# Minibinder mutations at the interface with a sigma-70 ECF-like protein

The target is an RNA polymerase sigma-70 ECF-like HTH domain-containing protein from Bacteroidota.

Target sequence: MLFLESSGFRPTAFLPLWRMNSPPTKIIHKCIKNDRKAQSELYQHCFAYLLAICFRYKRNREDAVALLNEGFLKVLLNLKDYDEERDFFSWIATIMVNSAIDDFRKNKNYQQQTDFKEADEDFEEIELGKGLASVMDELSLNDVKELIFKLPENERLVFSLYEFEGYKHHEIAEKLNCSERSSKRYLASAKEILKGKLISMSNLKRVV

Starting binder: MTKEELEEGLKELTENYIRLREKYVERAKSEDGDNSRLQNFLIRLIDEYYLDTRAKILKKIKEKEQ

Predicted structure:
Amino acid sequence: MLFLESSGFRPTAFLPLWRMNSPPTKIIHKCIKNDRKAQSELYQHCFAYLLAICFRYKRNREDAVALLNEGFLKVLLNLKDYDEERDFFSWIATIMVNSAIDDFRKNKNYQQQTDFKEADEDFEEIELGKGLASVMDELSLNDVKELIFKLPENERLVFSLYEFEGYKHHEIAEKLNCSERSSKRYLASAKEILKGKLISMSNLKRVV
Amino acid sequence: MTKEELEEGLKELTENYIRLREKYVERAKSEDGDNSRLQNFLIRLIDEYYLDTRAKILKKIKEKEQ
Repeated sequence: MLFLESSGFRPTAFLPLWRMNSPPTKIIHKCIKNDRKAQSELYQHCFAYLLAICFRYKRNREDAVALLNEGFLKVLLNLKDYDEERDFFSWIATIMVNSAIDDFRKNKNYQQQTDFKEADEDFEEIELGKGLASVMDELSLNDVKELIFKLPENERLVFSLYEFEGYKHHEIAEKLNCSERSSKRYLASAKEILKGKLISMSNLKRVV
Repeated sequence: MTKEELEEGLKELTENYIRLREKYVERAKSEDGDNSRLQNFLIRLIDEYYLDTRAKILKKIKEKEQ
């Protein structure tokens, strides 16, 4: 099954967890001993799963693959510490998320983004009974993922840590070296941006 | 809007909310991983929007009663 088939094939859209197919212990031990064939085999086994995680944090494929490759090196360096009673995919996901946080910290002084982001309009009451419900009735999960992907970097990072990784605001604050209030503010901002996009879509739909 | 128009809008809003929420709850049961988490986030988003809008409409209805 190809990871990035551009049409008709959608493994990353459903992000299936490899819940029952941990790598064989032999492959892990060979990777620890720098067996390059085993390392390539492990990389291919994990690639789709790790790439889906990286897309939570990077907008384009090139940057997501770069983050994946950087994090996979950390997986290899830490394999000797992997407890085989722990779920392997949960363990490598933690390493990848920490790698994404480290990448974010390194890029803070370099931060230039930002341009833009569509300016948020005020969330206005749209006529009763018609707005958000109509849009969400036809909304696919891929549509929502694309809206999340377009969030500003700080909002997207905090949203992903809170909603996908399950961290609480005090944990996010610690990981990002910011206040708990800032973490709460970024999550609230992400929600307001998403609401505005959805309401905007409902207005266009009613006009058409 | 008249009080009667606001009351009818609130009824329609509530009916749509209940139907949409039930649809998303069912979808969340059939999904796993990130998809399930995303569906649950969308349910919370719907709940927040509905409760806020309902409160605004009820306030306006009460103002029309005075």

All structures and changes in binding described here come from computation, and none has been checked by experiment.

## Tyr49→Met

The starting binder is the first template, the design against which a mutant is judged. Its Tyr49, in helix 2, rests against target Leu132. With methionine here, the modelled interface improves, and the mutant becomes the template.

Met49 keeps the Leu132 contact and also reaches target Lys195 and Leu198, suggesting that a flexible hydrophobic chain fits better than a rigid ring. The binder also shifts, gaining and losing contacts elsewhere, so the effect may not be purely local.

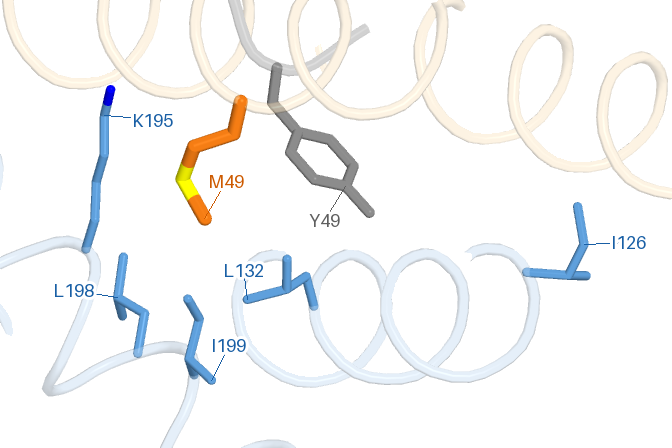
Tyr49→Met near target Leu132, Lys195 and Leu198, with the old side chain in gray, the new one in orange and target residues in blue. The close-ups each come from a single predicted structure, whose polar contacts are dashed; the text follows the consensus of the predictions, so the two can differ.

## Arg44→Val

Valine replaces Arg44 of binder helix 2, which forms a salt bridge with target Glu163. Computed binding goes down, and the template keeps arginine. Val44 only grazes target Lys191, and a short apolar side chain is probably a poor partner for this charged patch.

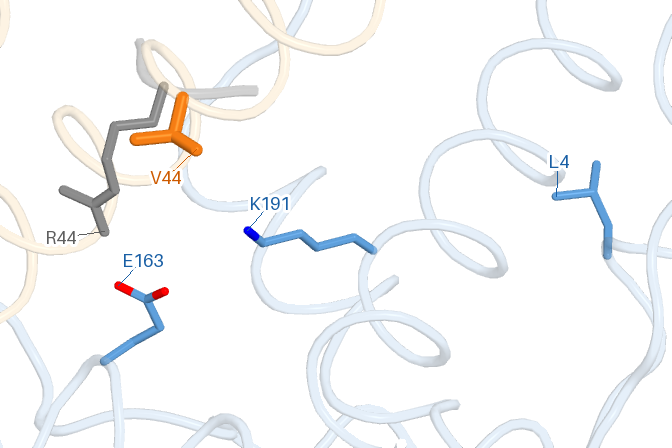
Arg44→Val beside target Glu163 and Lys191.

## Phe41→Ala

Binder Phe41, in helix 2, lies against target Phe159, Glu163, Lys191 and Leu194. When it is cut back to alanine, the modelled interface deteriorates sharply, and the mutation is dropped. The binder can no longer be placed reliably on the target, which suggests that the ring is an anchor that a methyl group cannot replace.

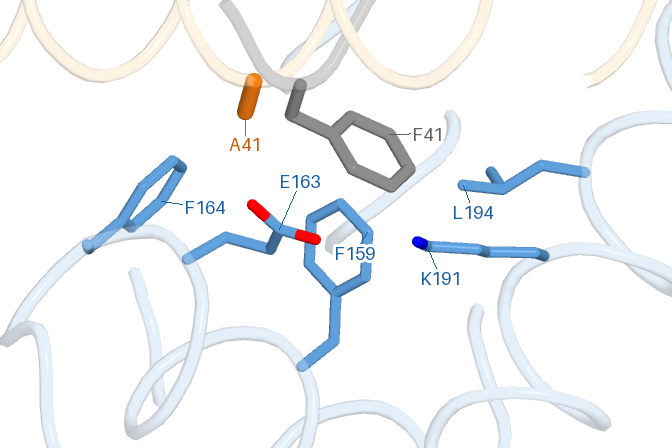
Phe41→Ala among target Phe159, Glu163, Phe164, Lys191 and Leu194.

## Lys23→Arg

In binder helix 1, Lys23 forms a salt bridge with target Asp137 and a hydrogen bond to its backbone. Arginine leaves computed binding about the same and is not adopted. Arg23 retains the salt bridge without the backbone bond, so the charge pairing may be what matters.

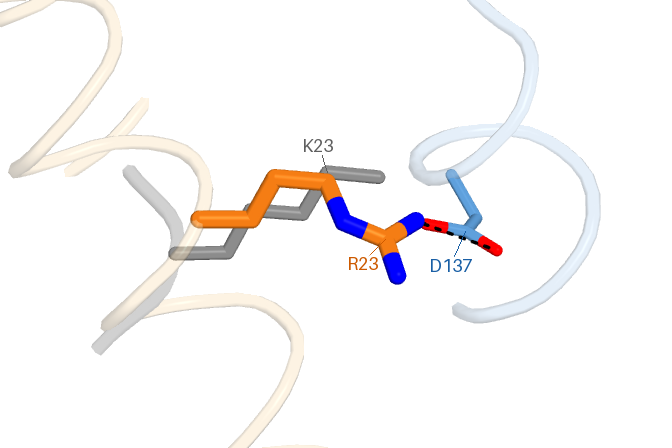
Lys23→Arg next to target Asp137.

## Thr53→Leu

This mutant puts leucine in place of Thr53, a helix 2 residue that hardly reaches target Glu125. Computed binding goes up, and Leu53 joins the template. It sits against target Glu125 and Leu128, while binder Leu13 loses contact with target Ile126 and Lys130. The larger apolar side chain likely covers surface that threonine leaves open.

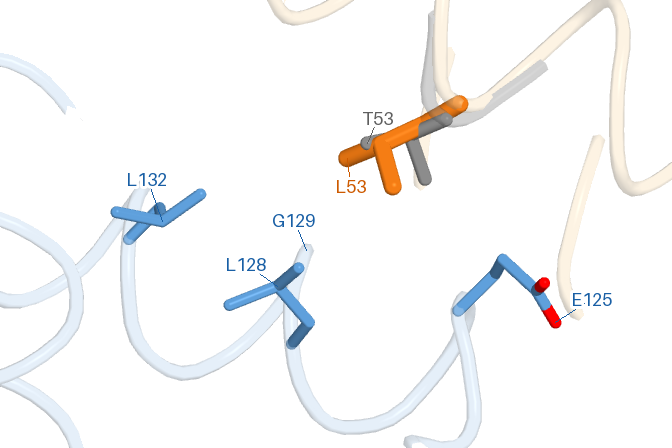
Thr53→Leu with target Glu125, Leu128, Gly129 and Leu132.

## Gln39→Val/Leu53→Tyr

Two residues of binder helix 2 change together: Gln39, which touches target Leu141, and Leu53, which touches target Glu125 and Leu128. The modelled interface holds steady, and neither mutation is kept.

Both new residues preserve those contacts, and Tyr53 adds target Gly129. Binder Arg27 and Met49 also gain contacts with target Leu141 and Ile199, respectively. The extra packing brings no net benefit, and the two mutations' effects cannot be separated.

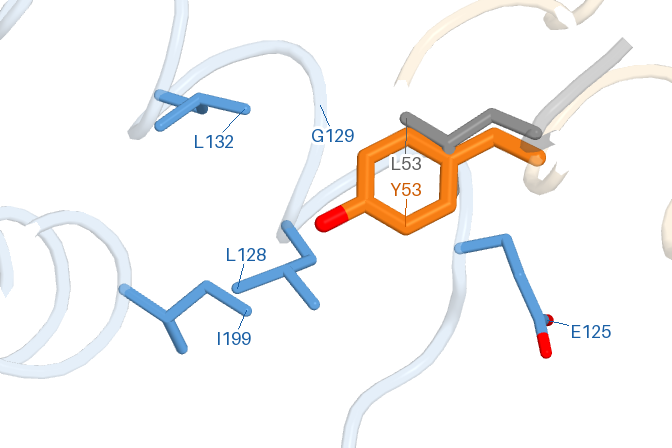
Leu53→Tyr near target Glu125, Leu128 and Gly129.

## Glu48→Asp

Glu48 in binder helix 2 makes salt bridges with target Lys191 and Lys195. Shortening it to aspartate has little effect on computed binding, so the template stands. Asp48 only brushes Lys195, implying that these bridges contribute little, perhaps because water competes for the charges.

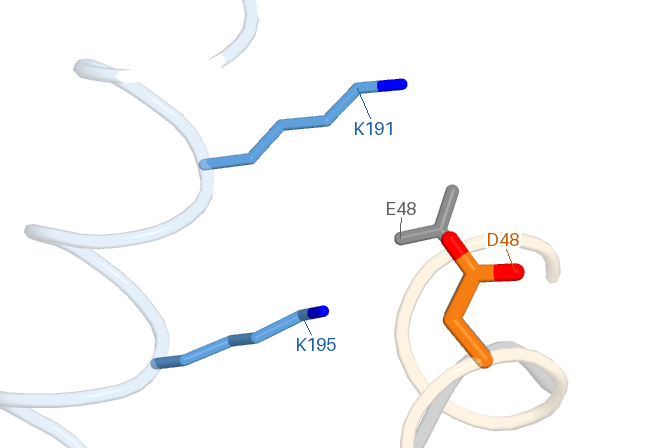
Glu48→Asp alongside target Lys191 and Lys195.

## Arg44→Gln

Binder Arg44, the salt-bridge partner of target Glu163, now becomes glutamine. Computed binding stays roughly level, and arginine remains. Gln44 gives up the bridge but forms a hydrogen bond with target Lys191, and binder Asp34 gains contact with target Phe14. Together with the valine result, this suggests that the position needs a polar group with some reach, though not necessarily a charge.

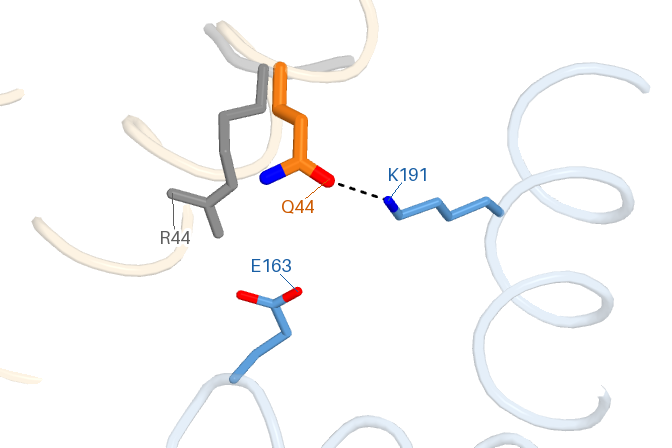
Arg44→Gln with target Glu163 and Lys191.

## Lys23→Tyr

Tyrosine takes the place of binder Lys23, which engages both the side chain and backbone of target Asp137. The modelled interface deteriorates, and the mutant is set aside. Tyr23 finds no lasting contact with the target. Since arginine is tolerated, the likely cause is the loss of positive charge opposite Asp137.

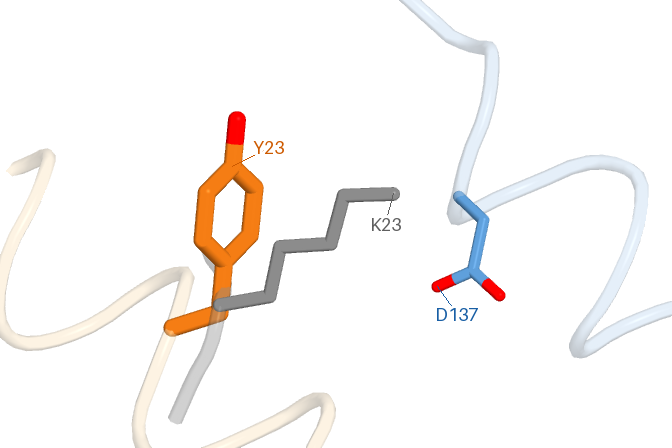
Lys23→Tyr beside target Asp137.

## Glu31→Asp

Glu31, in the loop between the binder's helices, makes only marginal contact with target Leu141. With aspartate, computed binding is essentially unchanged, and the template is retained. The binder shifts, but Asp31 is just as peripheral, which may explain why side-chain length matters little.

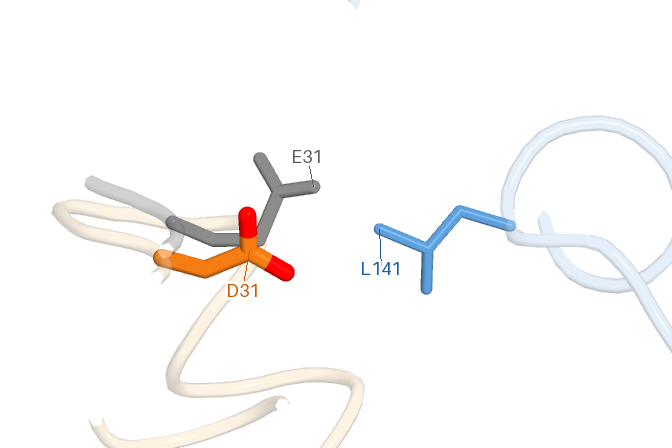
Glu31→Asp near target Leu141.

## Ile46→Tyr

Ile46 of binder helix 2 leans on target Met136. On mutation to tyrosine, the modelled interface improves, giving a new template.

Tyr46 spans target Leu132 and Met136, and its ring probably covers this hydrophobic stretch more fully. Elsewhere, binder Asn16 and Leu20 gain contact with target Ala133, and binder Leu45 with target Lys191, while Leu20 loses its contact with Met136.

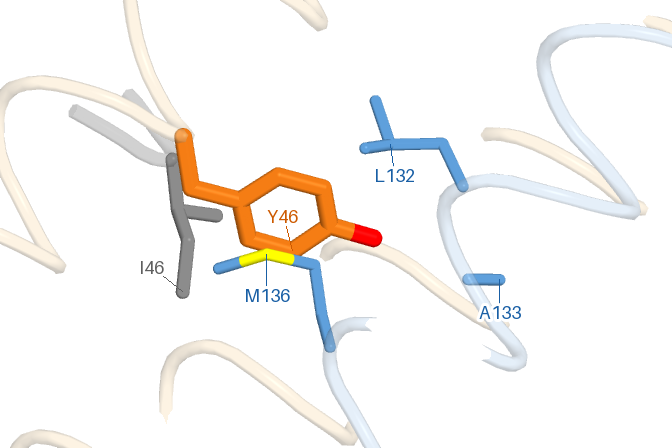
Ile46→Tyr with target Leu132, Ala133 and Met136.

## Leu38→Tyr

Binder Leu38, in helix 2, is surrounded by target Leu141, Val144, Lys145, Phe159 and Phe164. Tyrosine makes no clear difference to computed binding and is not carried forward. Tyr38 loses Val144 and Phe159 but reaches target Ile148, and other contacts appear, including binder Leu45 with target Leu194. The gains and losses plausibly cancel.

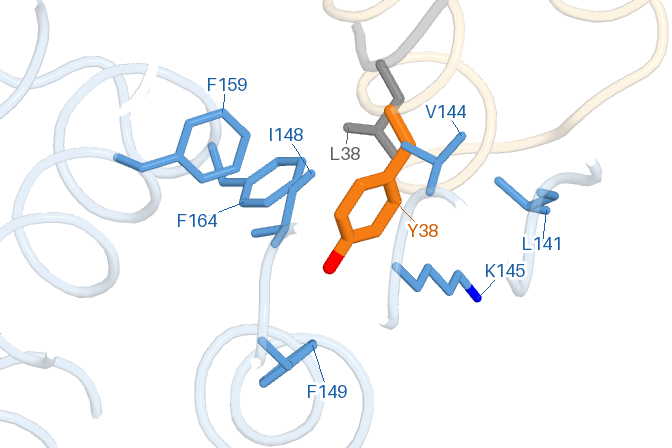
Leu38→Tyr among target Leu141, Val144, Lys145, Ile148, Phe159 and Phe164.

## Leu13→Thr

Threonine replaces Leu13 of binder helix 1, which covers target Gly129. The modelled interface is about as good as before, and leucine stays. Thr13 scarcely meets Gly129, so that contact seems dispensable. Binder Lys60 gains packing against target Glu125, while binder Leu45 loses target Lys191.

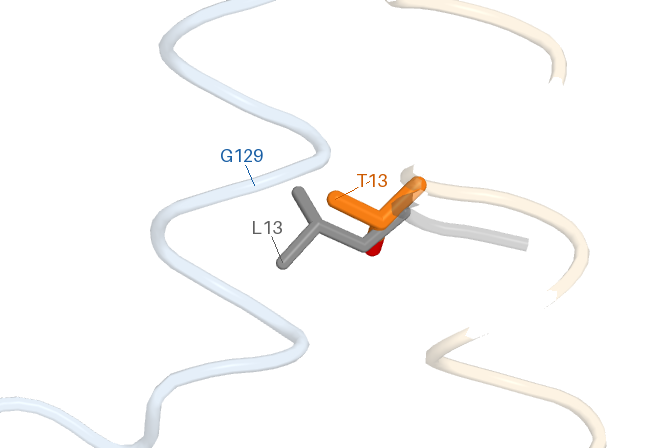
Leu13→Thr next to target Gly129.

## Arg37→Ile/Lys60→Arg

These mutations lie toward opposite ends of binder helix 2, where Arg37 rests on target Phe164 and Lys60 pairs with target Glu125. Computed binding hardly moves, and neither enters the template. Ile37 still contacts Phe164, and Arg60 forms salt bridges with both target Glu124 and Glu125. Each may simply preserve the old role, although opposing effects cannot be excluded.

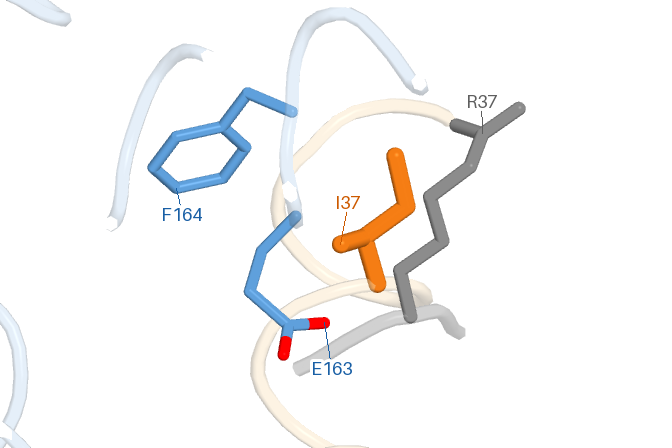
Arg37→Ile beside target Glu163 and Phe164.

## Leu20→Val/Tyr24→Met

In binder helix 1, Leu20 touches target Ala133 and Asp137, while Tyr24 lies against target Met136 and forms a hydrogen bond to its backbone. With valine and methionine in their places, computed binding goes up, and both mutations pass into the template.

Val20 adds Met136 to its contacts, and Met24 touches Met136 without the hydrogen bond. Binder Arg27 takes over from Lys23 in bonding to the Asp137 backbone and releases that of target Leu139, while binder Asn16 leaves Ala133. Smaller side chains may let the helix settle better around Met136, but neither mutation can be credited alone.

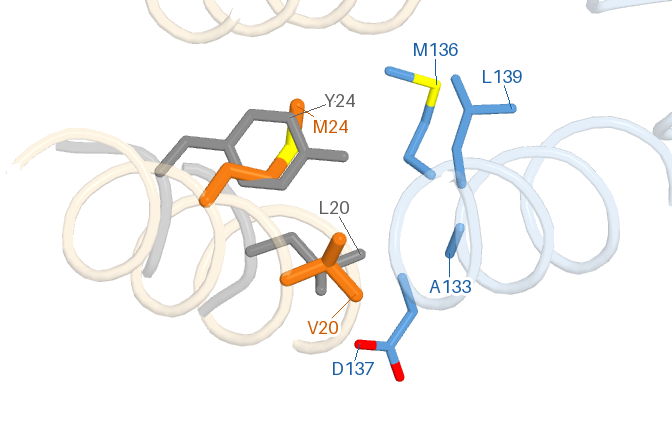
Leu20→Val/Tyr24→Met with target Ala133, Met136, Asp137 and Leu139.

## Leu45→Val

Leu45 in binder helix 2 contacts target Lys191, Lys195 and Leu198. Valine leaves the modelled interface on a par with the template's and is not adopted. Val45 keeps only Lys195, and binder Met1 gains contact with target Glu124. The contacts do not explain why the lost packing costs so little.

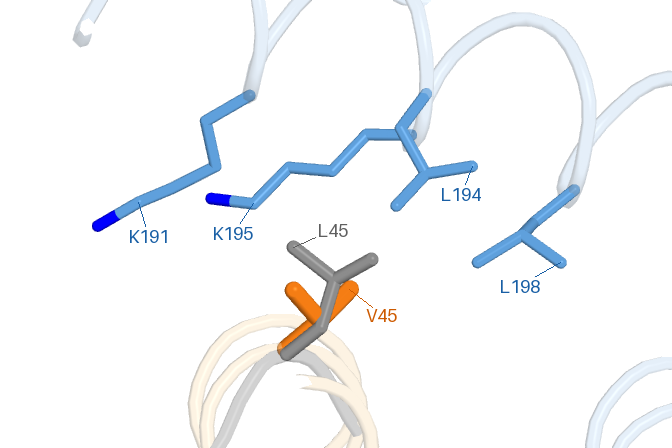
Leu45→Val near target Lys191, Leu194, Lys195 and Leu198.

## Leu20→Val/Tyr24→Met/Ile46→Tyr/Tyr49→Met/Thr53→Leu

The best design combines these five mutations, and its predicted binding is far better than the starting binder's.

Its sequence: MTKEELEEGLKELTENYIRVREKMVERAKSEDGDNSRLQNFLIRLYDEMYLDLRAKILKKIKEKEQ

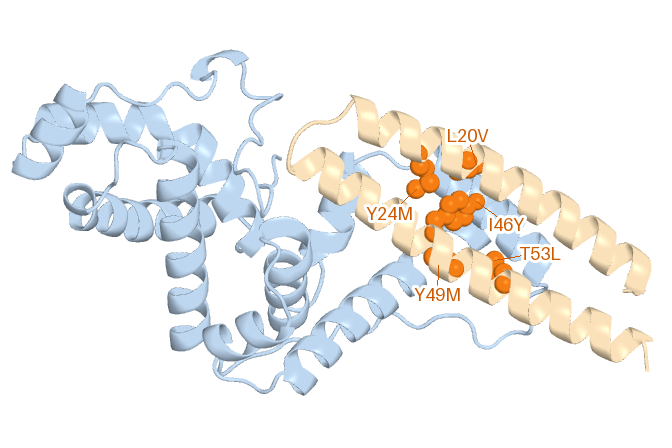
The whole complex, with the target in pale blue, the binder in pale orange and side chains that differ from the start as orange spheres.

The predictions favor a binder that covers the target's hydrophobic surface and supplies polar partners for nearby charges. Binder Phe41 appears to be an anchor against target Phe159 and Leu194. Further along helix 2, the preferred residues are an aromatic Tyr46 over target Leu132 and Met136, a flexible Met49 reaching target Leu198, and leucine rather than threonine at position 53, beside target Glu125. In helix 1, the smaller apolar pair Val20 and Met24 is favored around target Met136.

The models also favor a positive charge at binder position 23, facing target Asp137, and a long polar side chain at position 44, near target Glu163 and Lys191. Binder positions 13, 31, 38, 45 and 48 tolerate the substitutions tried, without benefit. The changes to avoid, on these predictions, are truncating Phe41, replacing the charge at position 23 with an aromatic ring, and putting a short apolar residue at position 44.